# Design review: a minibinder for a YlbF family regulator

A phenylalanine stands out from a helix at this binding site, presenting its aromatic ring beside a short strand whose backbone is available for pairing. The target is a YlbF family regulator from a Clostridiales bacterium, and the binder is a 69-residue minibinder.

Target sequence: MAKQRDEFQYAKELGKALASSEELKRLRNAQAELELDKEAAKLYKEQKTGIVPADEETIKGSPVVAELVSAEEGFKGLLKTINGIIGFYVTGEEKIEIGDSGYSGCSGCGMSP

Starting binder: SSAYKNIKIIYMEESDEYLIIAYLPNGNIIGFAMARSEKSAERKAKKLARLRKKYLKKHGLPDDADDDD

All structures and binding effects here come from computation, not measurement.

That phenylalanine, target Phe88, initially meets binder Glu17, Met34 and Arg36. The binder's third strand pairs with the backbone of target Lys95, Glu97 and Gly99, while its helix covers target Ile96 and Ile98. Each trial mutates the incumbent, meaning the best binder so far.

## Trial 1: F32W and L48P

Once F32W and L48P are introduced, the design becomes a weaker predicted binder. Binder Phe32 lies against target Lys80, Thr81, Gly84 and Glu97, while binder Leu48 covers target Ile96 and Ile98. The variant cannot be placed reliably. Tryptophan may be too bulky, or proline may disrupt the binder's helix, but the trial cannot separate them.

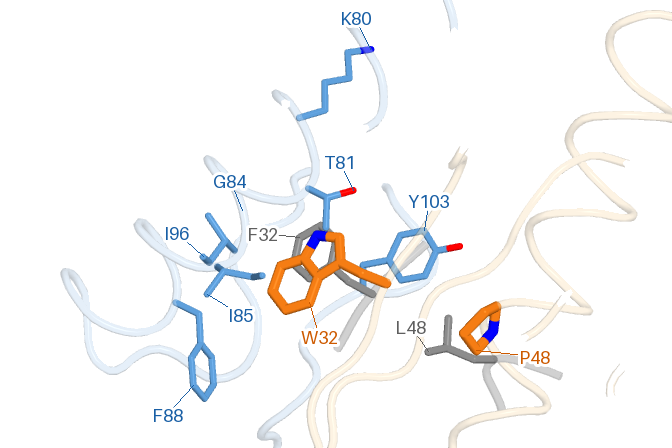
F32W and L48P, with old side chains gray, new ones orange and target residues blue, including Thr81, Gly84 and Ile96. The close-ups each come from a single predicted structure, whose polar contacts are dashed; the text counts only contacts that most of the models share.

## Trial 2: I30P and L51R

The variant with I30P and L51R is predicted to be affinity-lowering. Binder Ile30, on the third strand, hydrogen-bonds through its backbone to target Gly99, and both it and binder Leu51 touch target Ile98. No dependable pose emerges. Proline lacks an amide hydrogen and suits strands poorly, while arginine brings charge to a nonpolar contact, so either could be responsible.

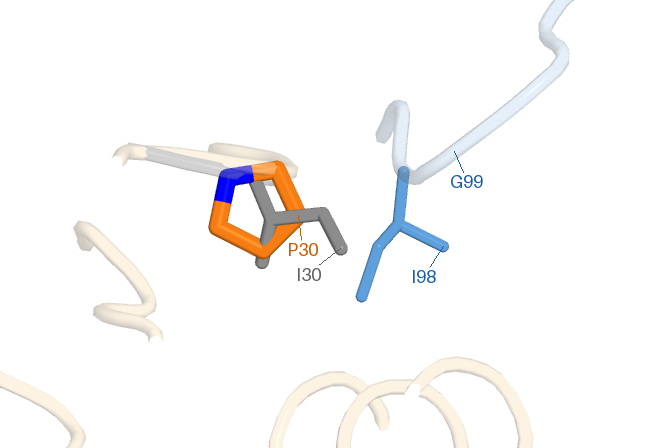
I30P beside target Ile98 and Gly99.

## Trial 3: M34D and Y55H

M34D and Y55H on the binder send predicted binding far down against the incumbent. Binder Met34 rests on target Phe88, and Tyr55, on the binder's helix, rests on target Gly99. The new contacts are uncertain. Burying aspartate against an aromatic ring is plausibly costly, though the smaller histidine may contribute too.

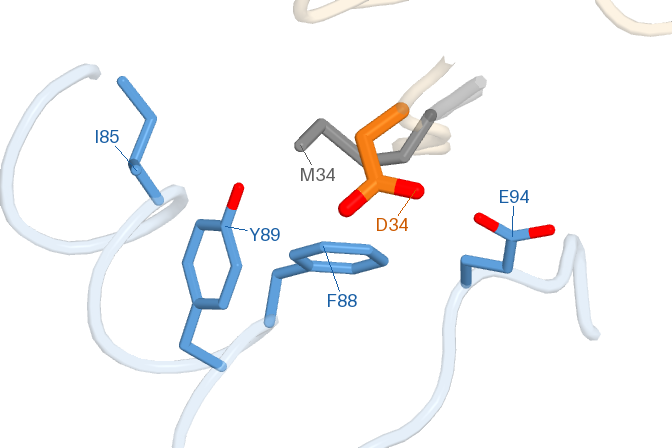
M34D with target Ile85, Phe88, Tyr89 and Glu94.

## Trial 4: L19N and R36E

When L19N and R36E enter the incumbent, modelled binding declines sharply. Leu19, on the binder's second strand, touches target Ile85. Binder Arg36 reaches from a loop to lie on target Phe88, hydrogen-bond to Gly92 and form a salt bridge with Glu94. The variant has no trustworthy placement. Asparagine makes a hydrophobic contact polar, and glutamate may repel target Glu94; both could matter.

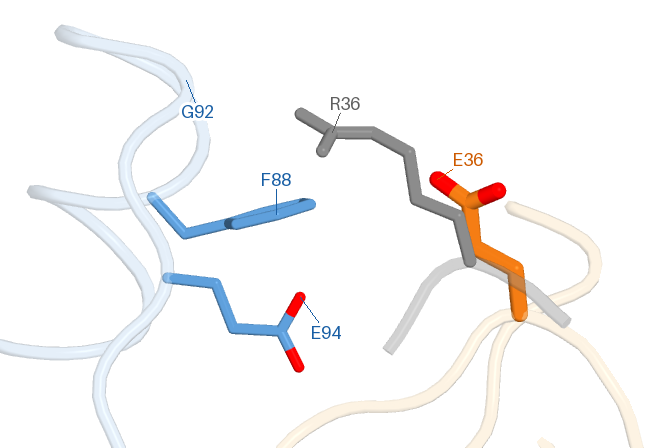
R36E near target Phe88, Gly92 and Glu94.

## Trial 5: M34L

Once M34L is introduced, the design becomes a tighter predicted binder. Leucine keeps methionine's contact with target Phe88 and its backbone bond to Lys95, and also reaches target Ile85. Its branched shape probably fits this hydrophobic patch better. Nearby, binder Arg36 gains packing against target Gly92 but loses its salt bridge to Glu94. M34L is carried forward.

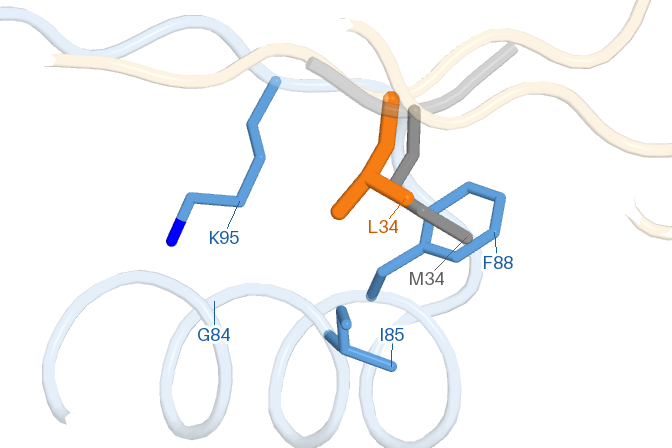
M34L among target Gly84, Ile85, Phe88 and Lys95.

## Trial 6: I29Y and K44R

The variant with I29Y and K44R is computed to be affinity-lowering. Binder Ile29 sits in a loop against target Gly77 and Leu78, and Lys44, on the binder's helix, forms a salt bridge with target Glu94. The variant's position is unresolved. Tyrosine may crowd the target helix, but arginine changes shape even as it keeps the charge, so neither is cleared.

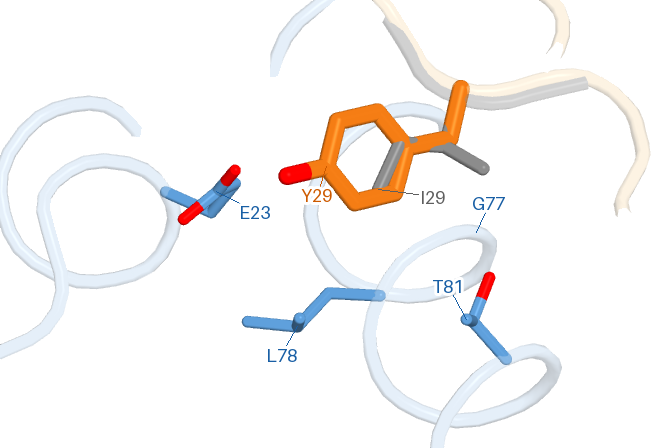
I29Y with target Glu23, Gly77, Leu78 and Thr81.

## Trial 7: G60K

G60K on the binder leaves predicted binding about level with the incumbent. Binder Gly60, in a loop, only grazes target Glu56. Lysine could in principle pair with that acid, but it finds no lasting contact, and the incumbent stays.

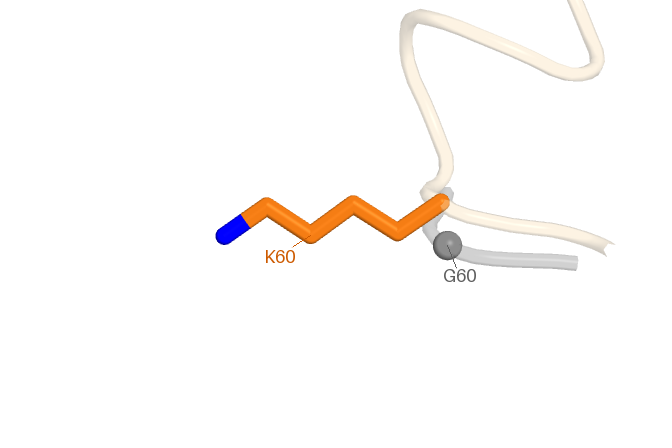
G60K, with no target residue close enough to be drawn.

## Trial 8: N26S

When N26S enters the incumbent, modelled binding holds roughly steady. Asn26, in a binder loop, hydrogen-bonds to target Ser70. The shorter serine loses that bond, and binder Leu48 also slips off target Ile98. The hydrogen bond appears to be worth little, perhaps because water can replace it. The mutation is not kept.

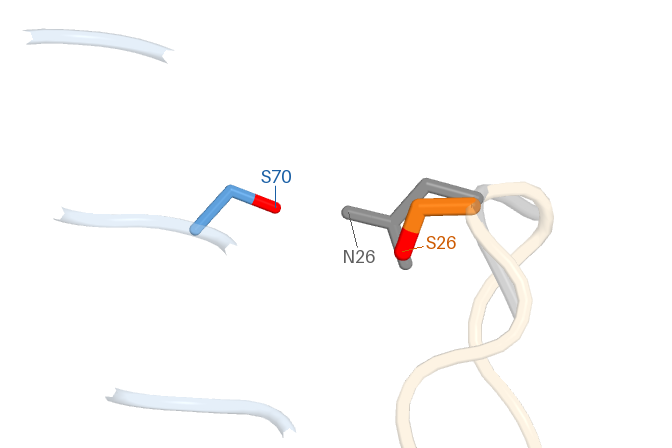
N26S beside target Ser70.

## Trial 9: L19P and L61F

Once L19P and L61F are introduced, the design is expected to bind far more weakly. Binder Leu19 covers target Ile85, whereas binder Leu61, in a loop, has no persistent target contact. No reliable complex is obtained. Proline within the second strand is the likelier cause, since it threatens both packing and fold, but it is not tested alone.

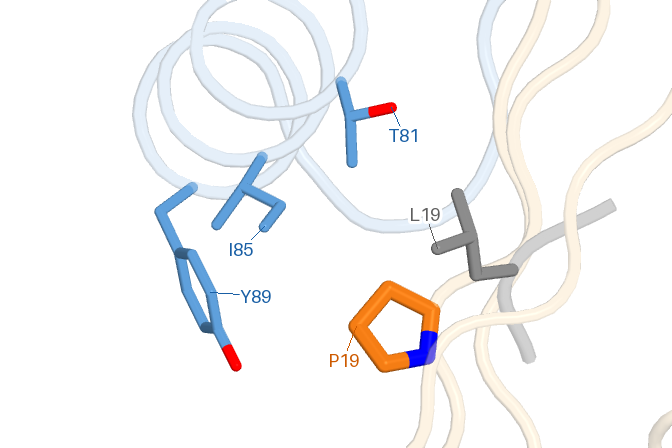
L19P with target Thr81, Ile85 and Tyr89.

## Trial 10: K44L

Variant K44L is predicted to be affinity-enhancing. The binder's helix gives up a salt bridge to target Glu94 for a hydrophobic contact with target Ile96. Meanwhile, target Ile98 gains contact with binder Tyr55 and loses it with binder Leu48. Covering nonpolar surface may be worth more here than an ion pair that competes with water. K44L joins M34L in the incumbent.

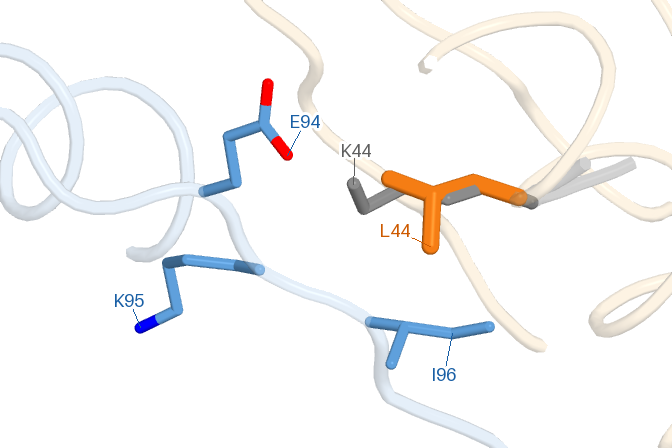
K44L beside target Glu94, Lys95 and Ile96.

## Trial 11: I29V and A35L

I29V and A35L on the binder put computed binding far below the incumbent's. Binder Ile29 touches target Gly77 and Leu78, while Ala35, on the binder's third strand, just brushes target Phe88 and Glu94. The variant cannot be positioned with confidence. Valine may fall short of the target helix, or leucine may not fit where alanine does.

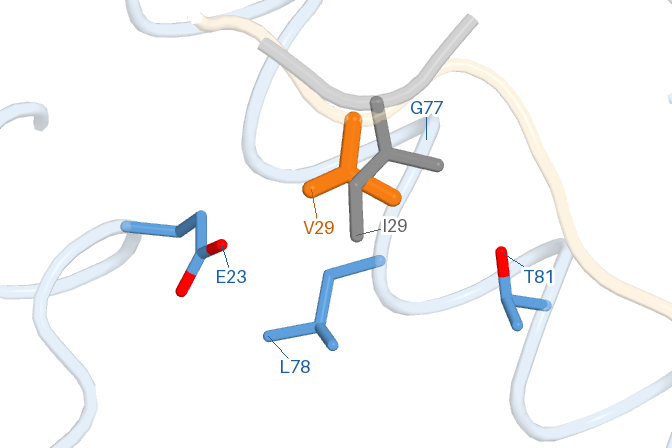
I29V laid onto the earlier design's pose, with target Glu23, Gly77, Leu78 and Thr81.

## Trial 12: G60K

When G60K is introduced into the incumbent that now carries K44L, predicted binding holds about steady. Neither glycine nor lysine at this loop position keeps a contact with the target, which fits the flat result. The incumbent is unchanged.

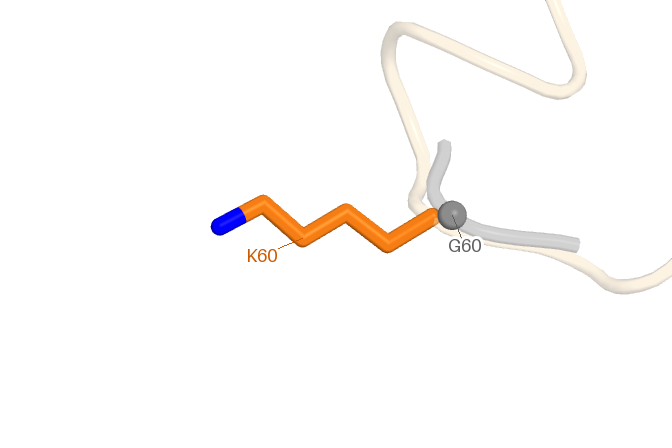
G60K, with no target residue within drawing range.

## Trial 13: F32L and R52M

Once F32L and R52M are introduced, the design becomes a much weaker predicted binder. Binder Phe32 spans the target's helix (Lys80, Thr81, Gly84) and strand (Lys95, Glu97), while Arg52, on the binder's helix, only skims target Ile98. The new arrangement is uncertain. A flat ring may suit the space over target Gly84 better than leucine does, though losing the arginine could also matter.

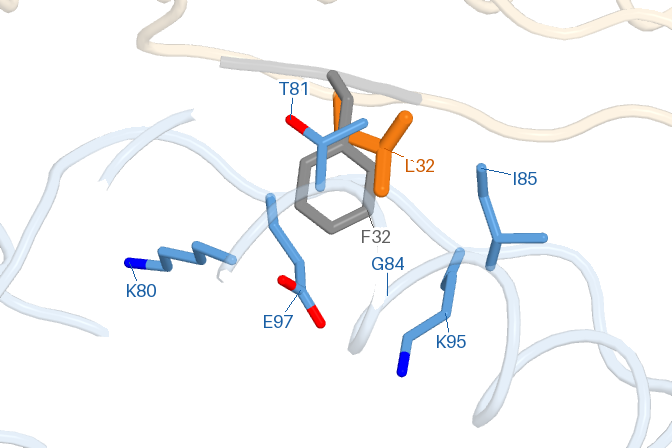
F32L among target Lys80, Thr81, Gly84, Ile85, Lys95 and Glu97.

## Trial 14: I29L

Variant I29L is modelled as affinity-lowering. The binder's isoleucine touches target Gly77 and Leu78, whereas leucine retains only Gly77. The side chains are the same size, so the position of the branch probably decides how well this loop meets the target helix.

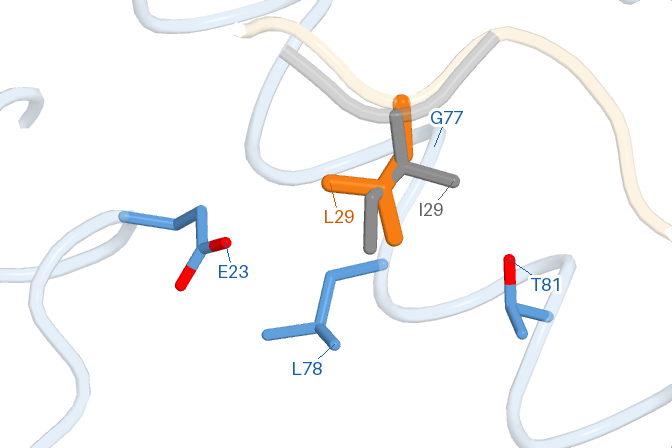
I29L near target Glu23, Gly77, Leu78 and Thr81.

## Trial 15: A33W

A33W on the binder drives predicted binding steeply down from the incumbent. Binder Ala33 lies in the paired strand with its methyl group against target Ile96, which the binder's helix also covers. Tryptophan yields no credible pose, probably because this crowded junction has no room for an indole ring.

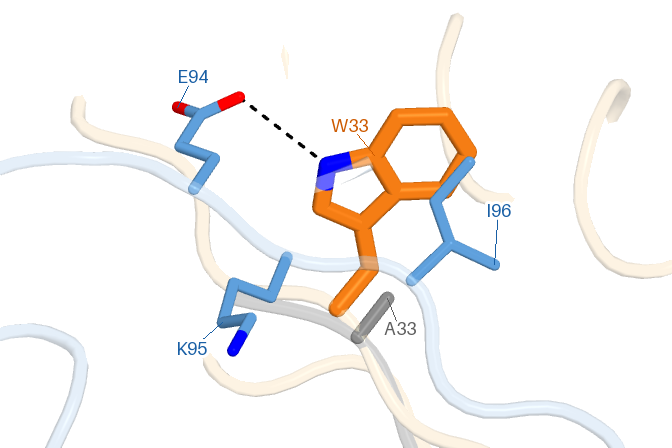
A33W beside target Glu94, Lys95 and Ile96.

## Trial 16: L48Y

When L48Y enters the incumbent, expected binding declines greatly. Binder Leu48 reaches from the helix to target Ile96, and with tyrosine the complex is no longer well defined. The longer, rigid ring may clash or bury its hydroxyl without a partner.

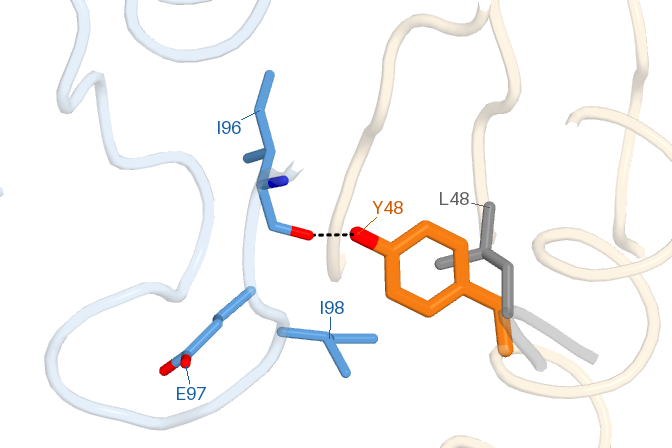
L48Y with target Ile96, Glu97 and Ile98.

## Trial 17: E17S and G60K

Once E17S and G60K are introduced, the design becomes a tighter predicted binder. Glu17, on the binder's second strand, touches target Phe88 and Tyr89 and hydrogen-bonds to the latter. Serine keeps only the Phe88 contact, but binder Met12 now reaches that ring too. Binder Arg36 loses its packing against target Gly92, and binder Lys60 merely grazes target Glu56.

G60K alone changes little on this same incumbent, so E17S is the likely source of the gain, though a joint effect remains possible. A small, neutral residue may let nonpolar groups close around the target's rings. Both mutations are kept.

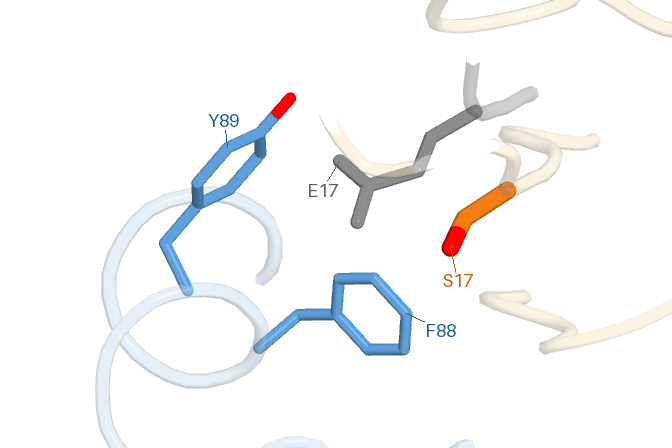
E17S beside target Phe88 and Tyr89.

## The resulting design

The best design carries E17S, M34L, K44L and G60K. It is predicted to bind far better than the starting binder, and its modelled interface is confident.

Final binder: SSAYKNIKIIYMEESDSYLIIAYLPNGNIIGFALARSEKSAERLAKKLARLRKKYLKKHKLPDDADDDD

In this complex, binder Met12 covers target Phe88 and Tyr89, binder Ser15 hydrogen-bonds to target Tyr89, and binder Ser40 hydrogen-bonds to target Glu94. Binder Leu44 no longer shows steady contact with target Ile96, so the packing explanation for K44L stays tentative.

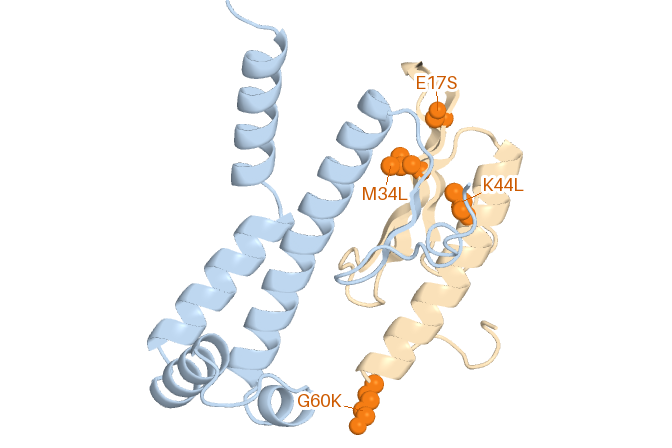
The final complex, with the target pale blue, the binder pale orange and the side chains that differ from the start as orange spheres.

## What this target wants

The predictions favor a binder strand paired with target Lys95, Glu97 and Gly99, flanked by closely fitted nonpolar side chains. Toward the target helix, they favor isoleucine over leucine at binder position 29, leucine over methionine at 34, and probably a small neutral residue at 17. Binder Leu19, Ile30, Phe32 and Arg36 are sensible to retain, although their replacements are tested only alongside other mutations.

Toward target Ile96 and Ile98, the predictions favor alanine at binder position 33 and leucine at 44 and 48, with binder Leu51 and Tyr55 completing the cover. The salt bridges to target Glu94 and the hydrogen bond from binder Asn26 appear dispensable, and lysine at binder position 60 adds little alone.

The clearest changes to avoid are large aromatics at binder positions 33 and 48. On the less direct evidence of paired mutations, the predictions also disfavor proline in the binder's strands or helix, acids at its positions 34 and 36, and a polar side chain against target Ile85.